# Shaping a nanobody against a TIGR02450 family Trp-rich protein

A tryptophan on a loop is the landmark of this site on the target, a TIGR02450 family Trp-rich protein from an unclassified Psychrosphaera. The binder is a 126-residue nanobody. All structures and binding changes described here are computed predictions, not experimental observations.

Target sequence: MTSNTTIPNKTASIETLSNVNGVGHCQYNAPKNQVSPKALLNSKWTKVHVTNKEKHFLVTSVTFDEWQNVVECKIEAVISNNEYLLDWRELKQADKWRLGWN

Starting nanobody: QVQLQESGGGLVQAGGSLRLSCAASGNVSSISAMGWYRQAPGKERELVASITRFGSTNYADSVKGRFTISRDNAKNTVYLQMNSLKPEDTAVYYCAAPRYLTYISRGSFTERYDYWGQGTQVTVSS

The predicted pose of the binder on its target:
Amino acid sequence: MTSNTTIPNKTASIETLSNVNGVGHCQYNAPKNQVSPKALLNSKWTKVHVTNKEKHFLVTSVTFDEWQNVVECKIEAVISNNEYLLDWRELKQADKWRLGWN
Amino acid sequence: QVQLQESGGGLVQAGGSLRLSCAASGNVSSISAMGWYRQAPGKERELVASITRFGSTNYADSVKGRFTISRDNAKNTVYLQMNSLKPEDTAVYYCAAPRYLTYISRGSFTERYDYWGQGTQVTVSS
Repeated sequence: MTSNTTIPNKTASIETLSNVNGVGHCQYNAPKNQVSPKALLNSKWTKVHVTNKEKHFLVTSVTFDEWQNVVECKIEAVISNNEYLLDWRELKQADKWRLGWN
Repeated sequence: QVQLQESGGGLVQAGGSLRLSCAASGNVSSISAMGWYRQAPGKERELVASITRFGSTNYADSVKGRFTISRDNAKNTVYLQMNSLKPEDTAVYYCAAPRYLTYISRGSFTERYDYWGQGTQVTVSS
């Protein structure tokens, strides 16, 4: 069953996917960061909703399977050196992470 | 120091289904991803499906849409649901946490120990 732009829900300021090139199904798509597996290592990130006084992070380790999919990603908080396992796909969510240290 | 034990293999007619299980014990927290491999007679072992600790899954093209990998973290068990089986799926199936390539910020690689089960035979008859 297709869930499409039968209702272009609203004017979106963000480029959206559509059945037709250049037409928005009018659904607001959450902003996404451009990040790829090959660019993960040493990438710098800012946590949007700061917890534990840890705002700035560095990706310090990335593990790939034989199909070159990321199976493990570790980030390190700059101020504390605490290290966390992260589902790398979460970095695509701009409401949770911002690229760079800002 | 991880032990993997497969179960659920057997003989099934084409079009049928089997569910494989892989119970992990020991230092399971060291495993970043687990997978199912298979090896048919005269062929190289191939990765069929993988699942990460966060539940991200990947499949070989030959099994997409027919096989589903899943995990039960409470039981440290990974499953492979195999539907619409074909004679070409006949193989020994291995549960594994194989060594993957890890890149570290300082530009070095690190190795991990391979962990493999003993294998379970799946035979799909015409």

Numbering runs sequentially along each chain, with no antibody scheme, and residues belong to the nanobody unless marked as the target's. Each variant is made from the parent, the best design so far.

## CDR3 and the target strand

Problem: Is R106K likely to harm binding?

Solution: No, it is predicted to help, and it enters the parent. Neither side chain at this CDR3 position holds a steady target contact, and framework Y37 stops leaning on target E66. The contacts do not explain the gain.

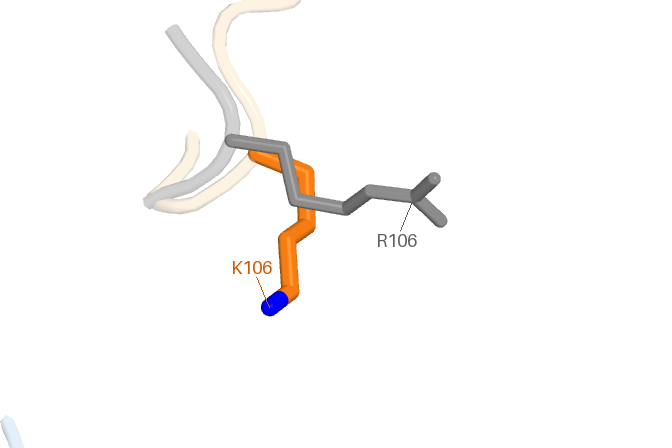
R106K, with no target residue near enough to draw; close-ups show the old side chain in gray, the new in orange and target residues in blue. In every panel, a dashed line is a polar contact in that particular model; the text counts only contacts that most of the models share.

Problem: Tell me if T102V compromises binding.

Solution: Yes, predicted binding suffers badly. Valine still rests against target T63 but cannot hydrogen-bond to it. Threonine and valine are similar in shape, so the missing hydroxyl is the likely cause.

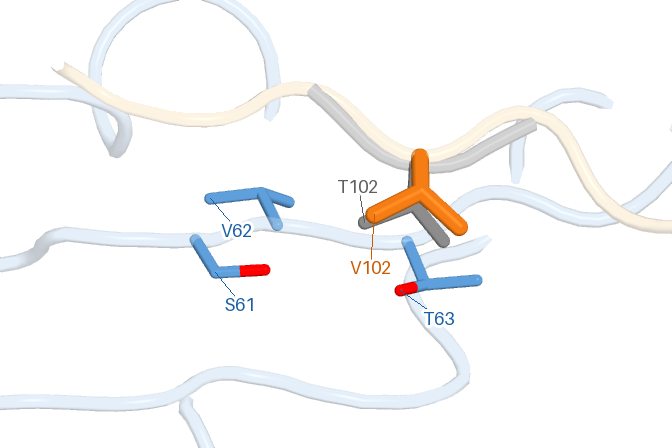
T102V beside target S61, V62 and T63.

Problem: Which binds more tightly, the P98L variant or the parent?

Solution: The parent, by a wide predicted margin. Neither residue steadily touches the target, yet Y100 loses target F64 and R112 loses its salt bridge to target E72. Proline's rigid ring may hold CDR3 in shape.

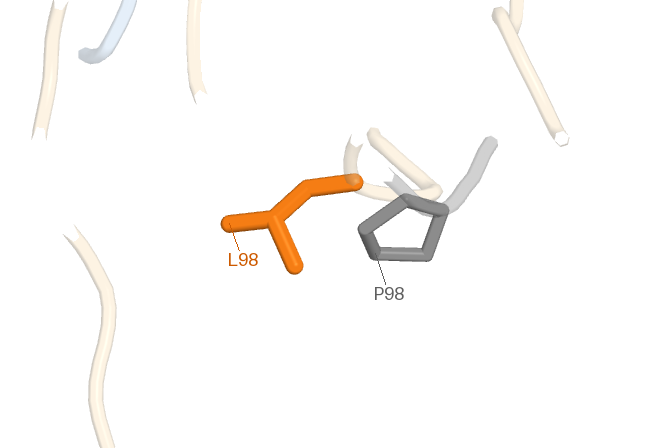
P98L, with no target residue within drawing range.

Problem: State whether Y100L/S105A is favourable or unfavourable for binding.

Solution: Favourable in the model, and both substitutions carry forward. Leucine keeps tyrosine's contacts with target T63, D65 and V71 but not F64. Alanine gives up serine's side-chain hydrogen bonds to target N42 and T60, while keeping the backbone bond to target T60 and nestling against it. Compact nonpolar side chains may fit better here, but neither substitution can be credited alone.

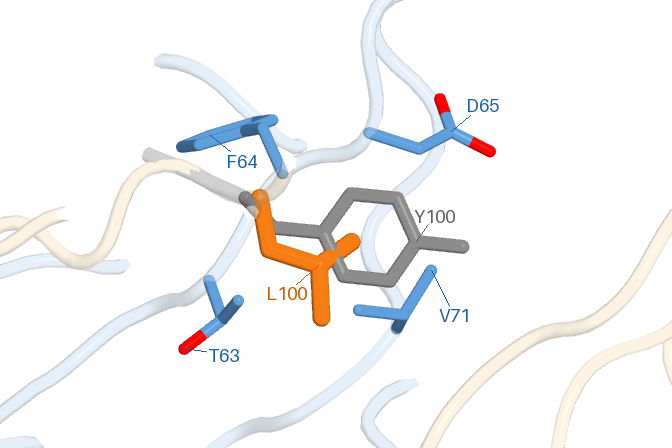
Y100L among target T63, F64, D65 and V71.

## The CDR2 and CDR3 surfaces

Problem: Is the F54N variant's binding stronger or weaker?

Solution: Much weaker, as predicted. In the parent, this CDR2 ring lies across target L85, L86 and D87, with a backbone hydrogen bond to target R89. The variant cannot be placed reliably, suggesting that a small polar amide cannot replace that broad nonpolar surface.

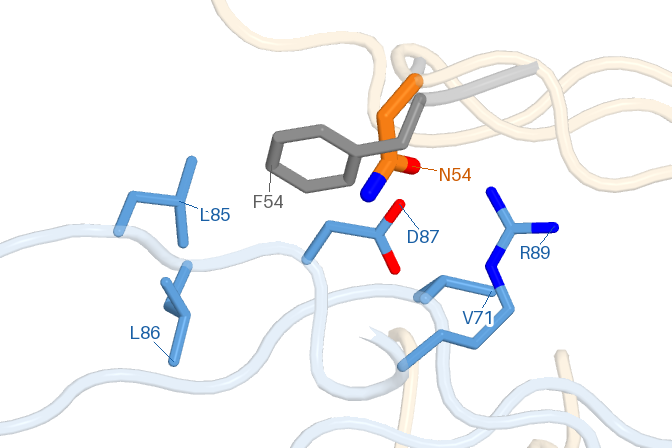
F54N overlaid on the parent's pose, near target V71, L85, L86, D87 and R89.

Problem: Is L100M likely to be harmful?

Solution: Yes, a large loss is predicted. Methionine reaches target T63 and V71 but loses target D65. In CDR2, R53 leaves target L85 and F54 loses its bond to target R89, so the flexible chain may alter how the nanobody sits.

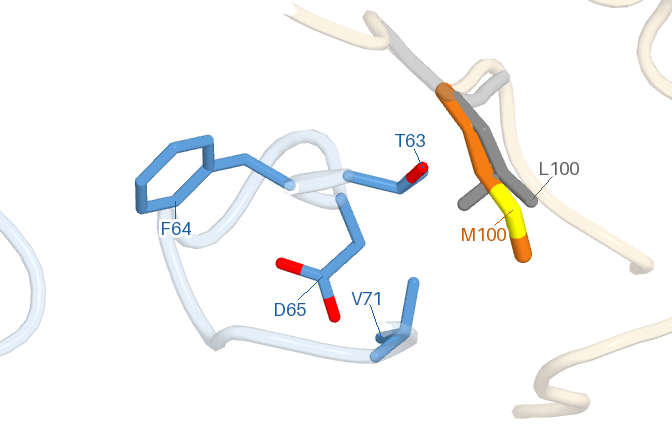
L100M with target T63, F64, D65 and V71.

Problem: Tell me if I104T compromises binding.

Solution: No, predicted binding is about the same, and the parent stays. Either side chain at this CDR3 position only grazes target L41, T60 and S61.

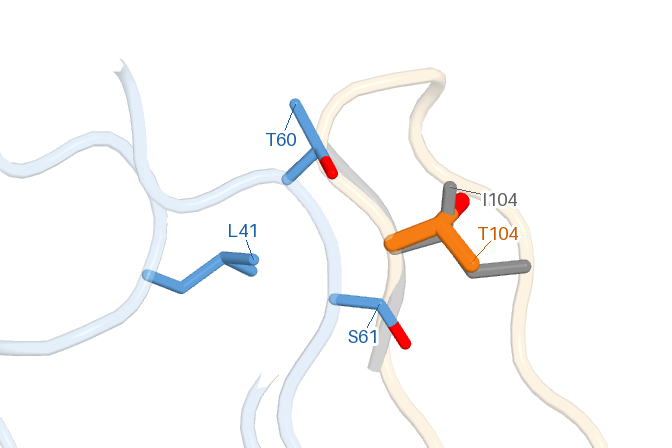
I104T near target L41, T60 and S61.

Problem: Compare L100A/L101F with the parent: which binds more tightly?

Solution: The parent is predicted to. Alanine retains target D65 but loses target T63 and V71, while position 101 keeps its backbone bond to target F64. P98 and R99 gain contact with target E66, and S32 loses its hydrogen bond to target E72. Lost packing at 100 is a plausible cause, though the substitutions are not tested separately.

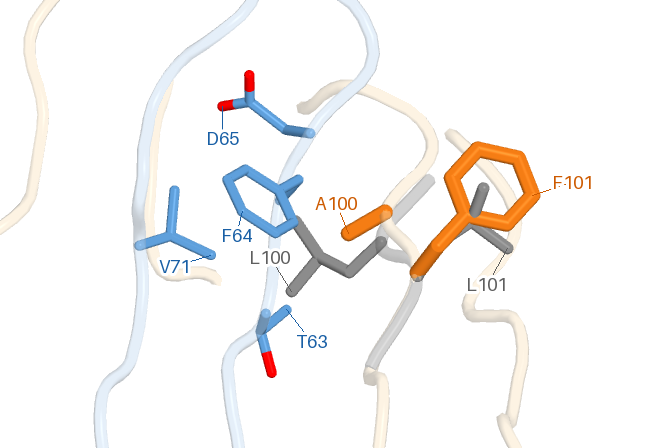
L100A/L101F beside target T63, F64, D65 and V71.

Problem: State whether L100F is favourable or unfavourable.

Solution: Strongly unfavourable in the model. The ring adds target F64 to leucine's contacts and N58 gains target W67, but Y37 leaves that tryptophan and F54 loses its bond to target R89. The extra bulk may shift the wider interface.

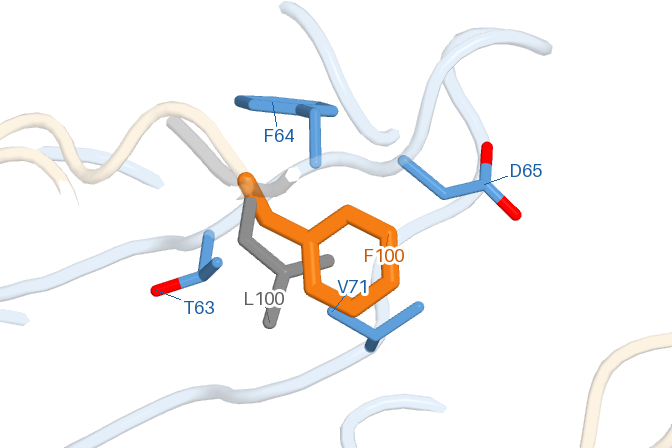
L100F among target T63, F64, D65 and V71.

Problem: Pick the word for the R99Y variant's binding: stronger or weaker?

Solution: Weaker, by a large predicted margin. R99 in CDR3 only brushes target F64, D65 and E66, yet the variant has no dependable bound arrangement. Such light contacts leave the loss unexplained.

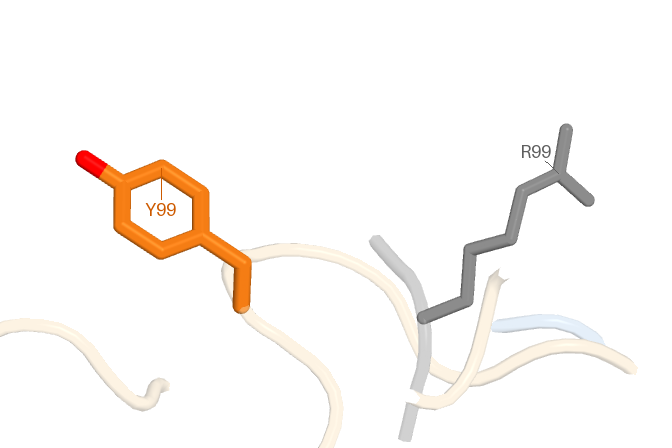
R99Y overlaid on the parent's pose, with no target residue close enough to show.

Problem: Is S56E likely to harm binding?

Solution: No, it is predicted to be neutral, and the parent is unchanged. Serine in CDR2 scarcely reaches target R89, whereas glutamate lies against it. Despite their opposite charges, no salt bridge appears.

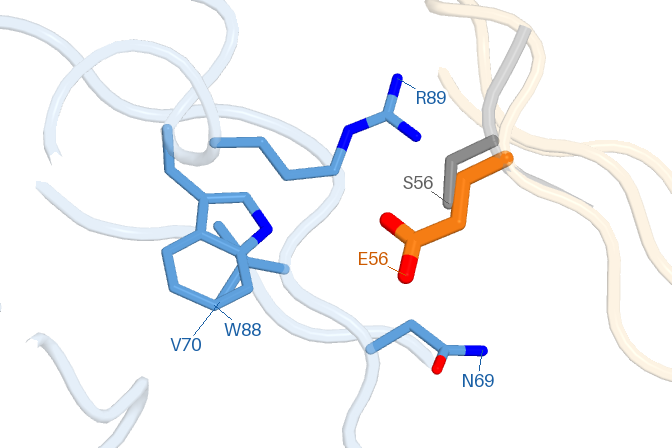
S56E near target N69, V70, W88 and R89.

Problem: Tell me if L100I compromises binding.

Solution: Yes, severely, according to the prediction. Leucine's seat on target T63, D65 and V71 gives way to an uncertain placement of the nanobody. Isoleucine differs only in branching, so this result, with the other replacements here, suggests that shape matters beyond hydrophobicity.

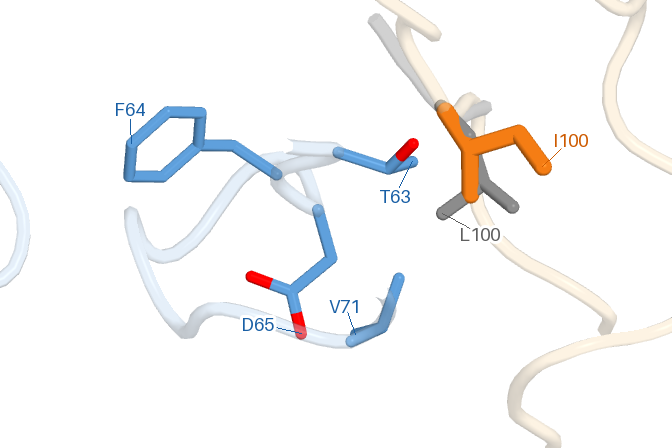
L100I overlaid on the parent's pose, with target T63, F64, D65 and V71.

Problem: Which binds more tightly, the F54A variant or the parent?

Solution: The parent, by far, in the model. Alanine removes the ring covering target L85, L86 and D87, and no convincing complex emerges. Since small polar and small nonpolar replacements both fail, the ring's surface probably matters.

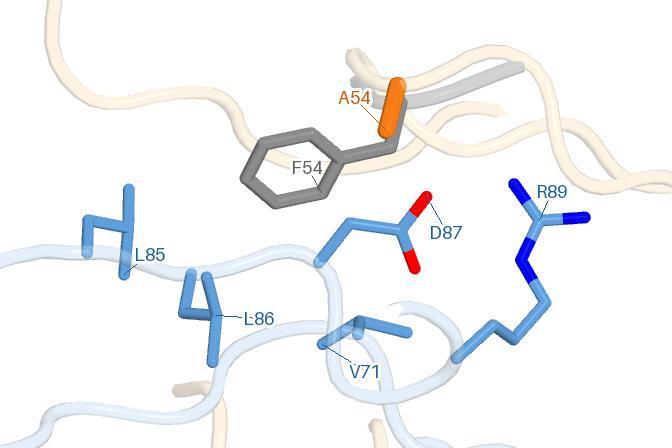
F54A overlaid on the parent's pose, near target V71, L85, L86, D87 and R89.

Problem: State whether R53Y is favourable or unfavourable.

Solution: It is predicted to be unfavourable. Arginine in CDR2 leans on target L85, while tyrosine finds no lasting partner and F54 loses its bond to target R89. New contacts from P98 and R99 to target E66 apparently do not compensate.

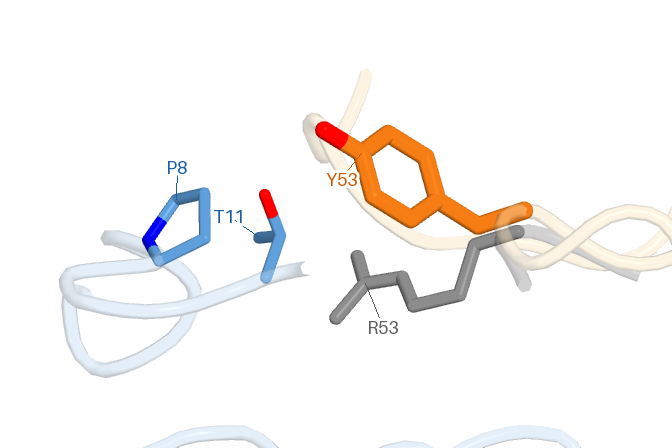
R53Y with the parent overlaid on the variant's pose, near target P8 and T11.

## The tryptophan loop and its flanking strands

Problem: Pick the word for the S50I variant's binding: stronger or weaker?

Solution: Stronger, as predicted, and it becomes the parent. Serine in CDR2 only skims target N69, whereas isoleucine meets target D65 and W67. Covering the tryptophan with a nonpolar side chain probably helps. Other contacts shift too: L47 gains target E66 and N58 gains target W67, which Y37 leaves.

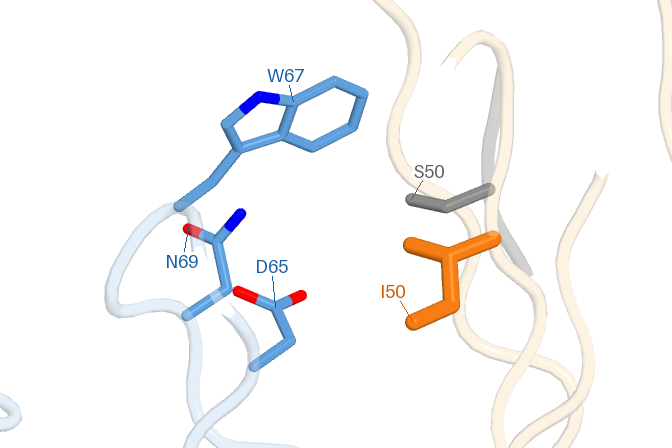
S50I beside target D65, W67 and N69.

Problem: Is S32R/N58D likely to be harmful?

Solution: Yes, predicted binding falls sharply. In CDR1, arginine trades serine's hydrogen bond to target E72 for a glancing touch on target V71. In CDR2, aspartate loses asparagine's contacts with target W67 and N69, and F54 slips off target L85. Either substitution, or both, could be responsible.

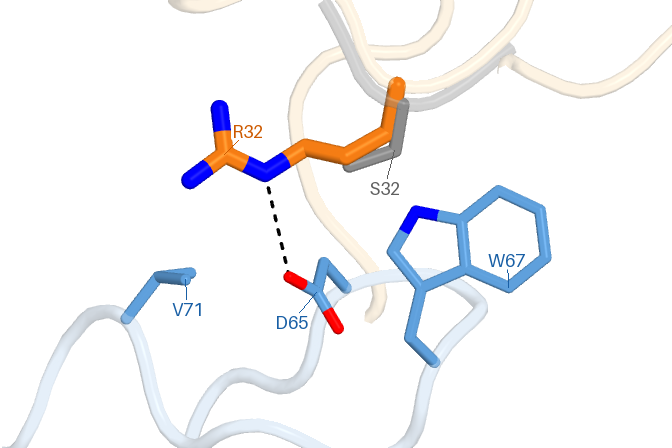
S32R with the parent overlaid on the variant's pose, near target D65, W67 and V71.

Problem: Tell me if I104T compromises binding in the parent that now carries S50I.

Solution: It doesn't; it strengthens predicted binding and is kept. Position 104 still only grazes target L41, T60 and S61, while Y37 loses its hydrogen bond to target E66 and F54 loses contact with target E72. These changes do not explain the gain, but the earlier neutral result suggests that the effect depends on the surrounding sequence.

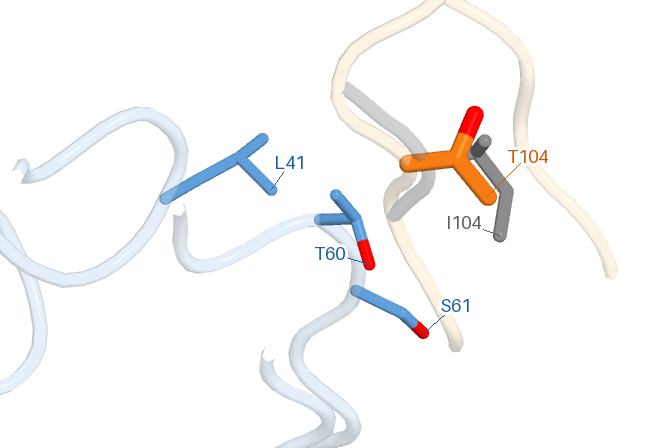
I104T alongside target L41, T60 and S61.

## The whole interface

The best design carries S50I/Y100L/I104T/S105A/R106K. It is predicted to bind far better than the start, with a confidently modelled interface.

Final nanobody: QVQLQESGGGLVQAGGSLRLSCAASGNVSSISAMGWYRQAPGKERELVAIITRFGSTNYADSVKGRFTISRDNAKNTVYLQMNSLKPEDTAVYYCAAPRLLTYTAKGSFTERYDYWGQGTQVTVSS

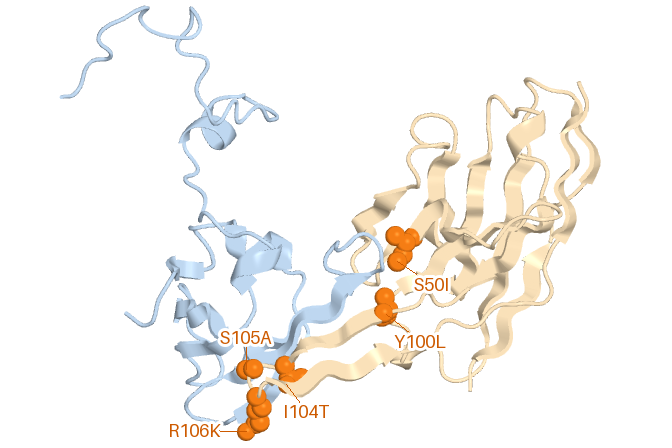
The final complex, with the target in pale blue, the nanobody in pale orange and side chains that differ from the start as orange spheres.

The predictions favour a CDR3 whose backbone at 101, 103 and 105 pairs with target F64, V62 and T60. Along it, they prefer leucine at 100 against target T63, D65 and V71, and a hydroxyl at 102 for target T63. In CDR2 they favour isoleucine at 50 against target W67, arginine at 53 beside target L85, and an aromatic ring at 54 over target L85 to D87. The best design also keeps N58 on the tryptophan loop, with S32 and R112 as polar partners for target E72.

They argue against shrinking F54, exchanging L100 even for similar hydrophobic residues, removing the T102 hydroxyl, or introducing R53Y or S32R/N58D. They also favour keeping P98 and R99, where the tested replacements are costly despite little direct contact with the target.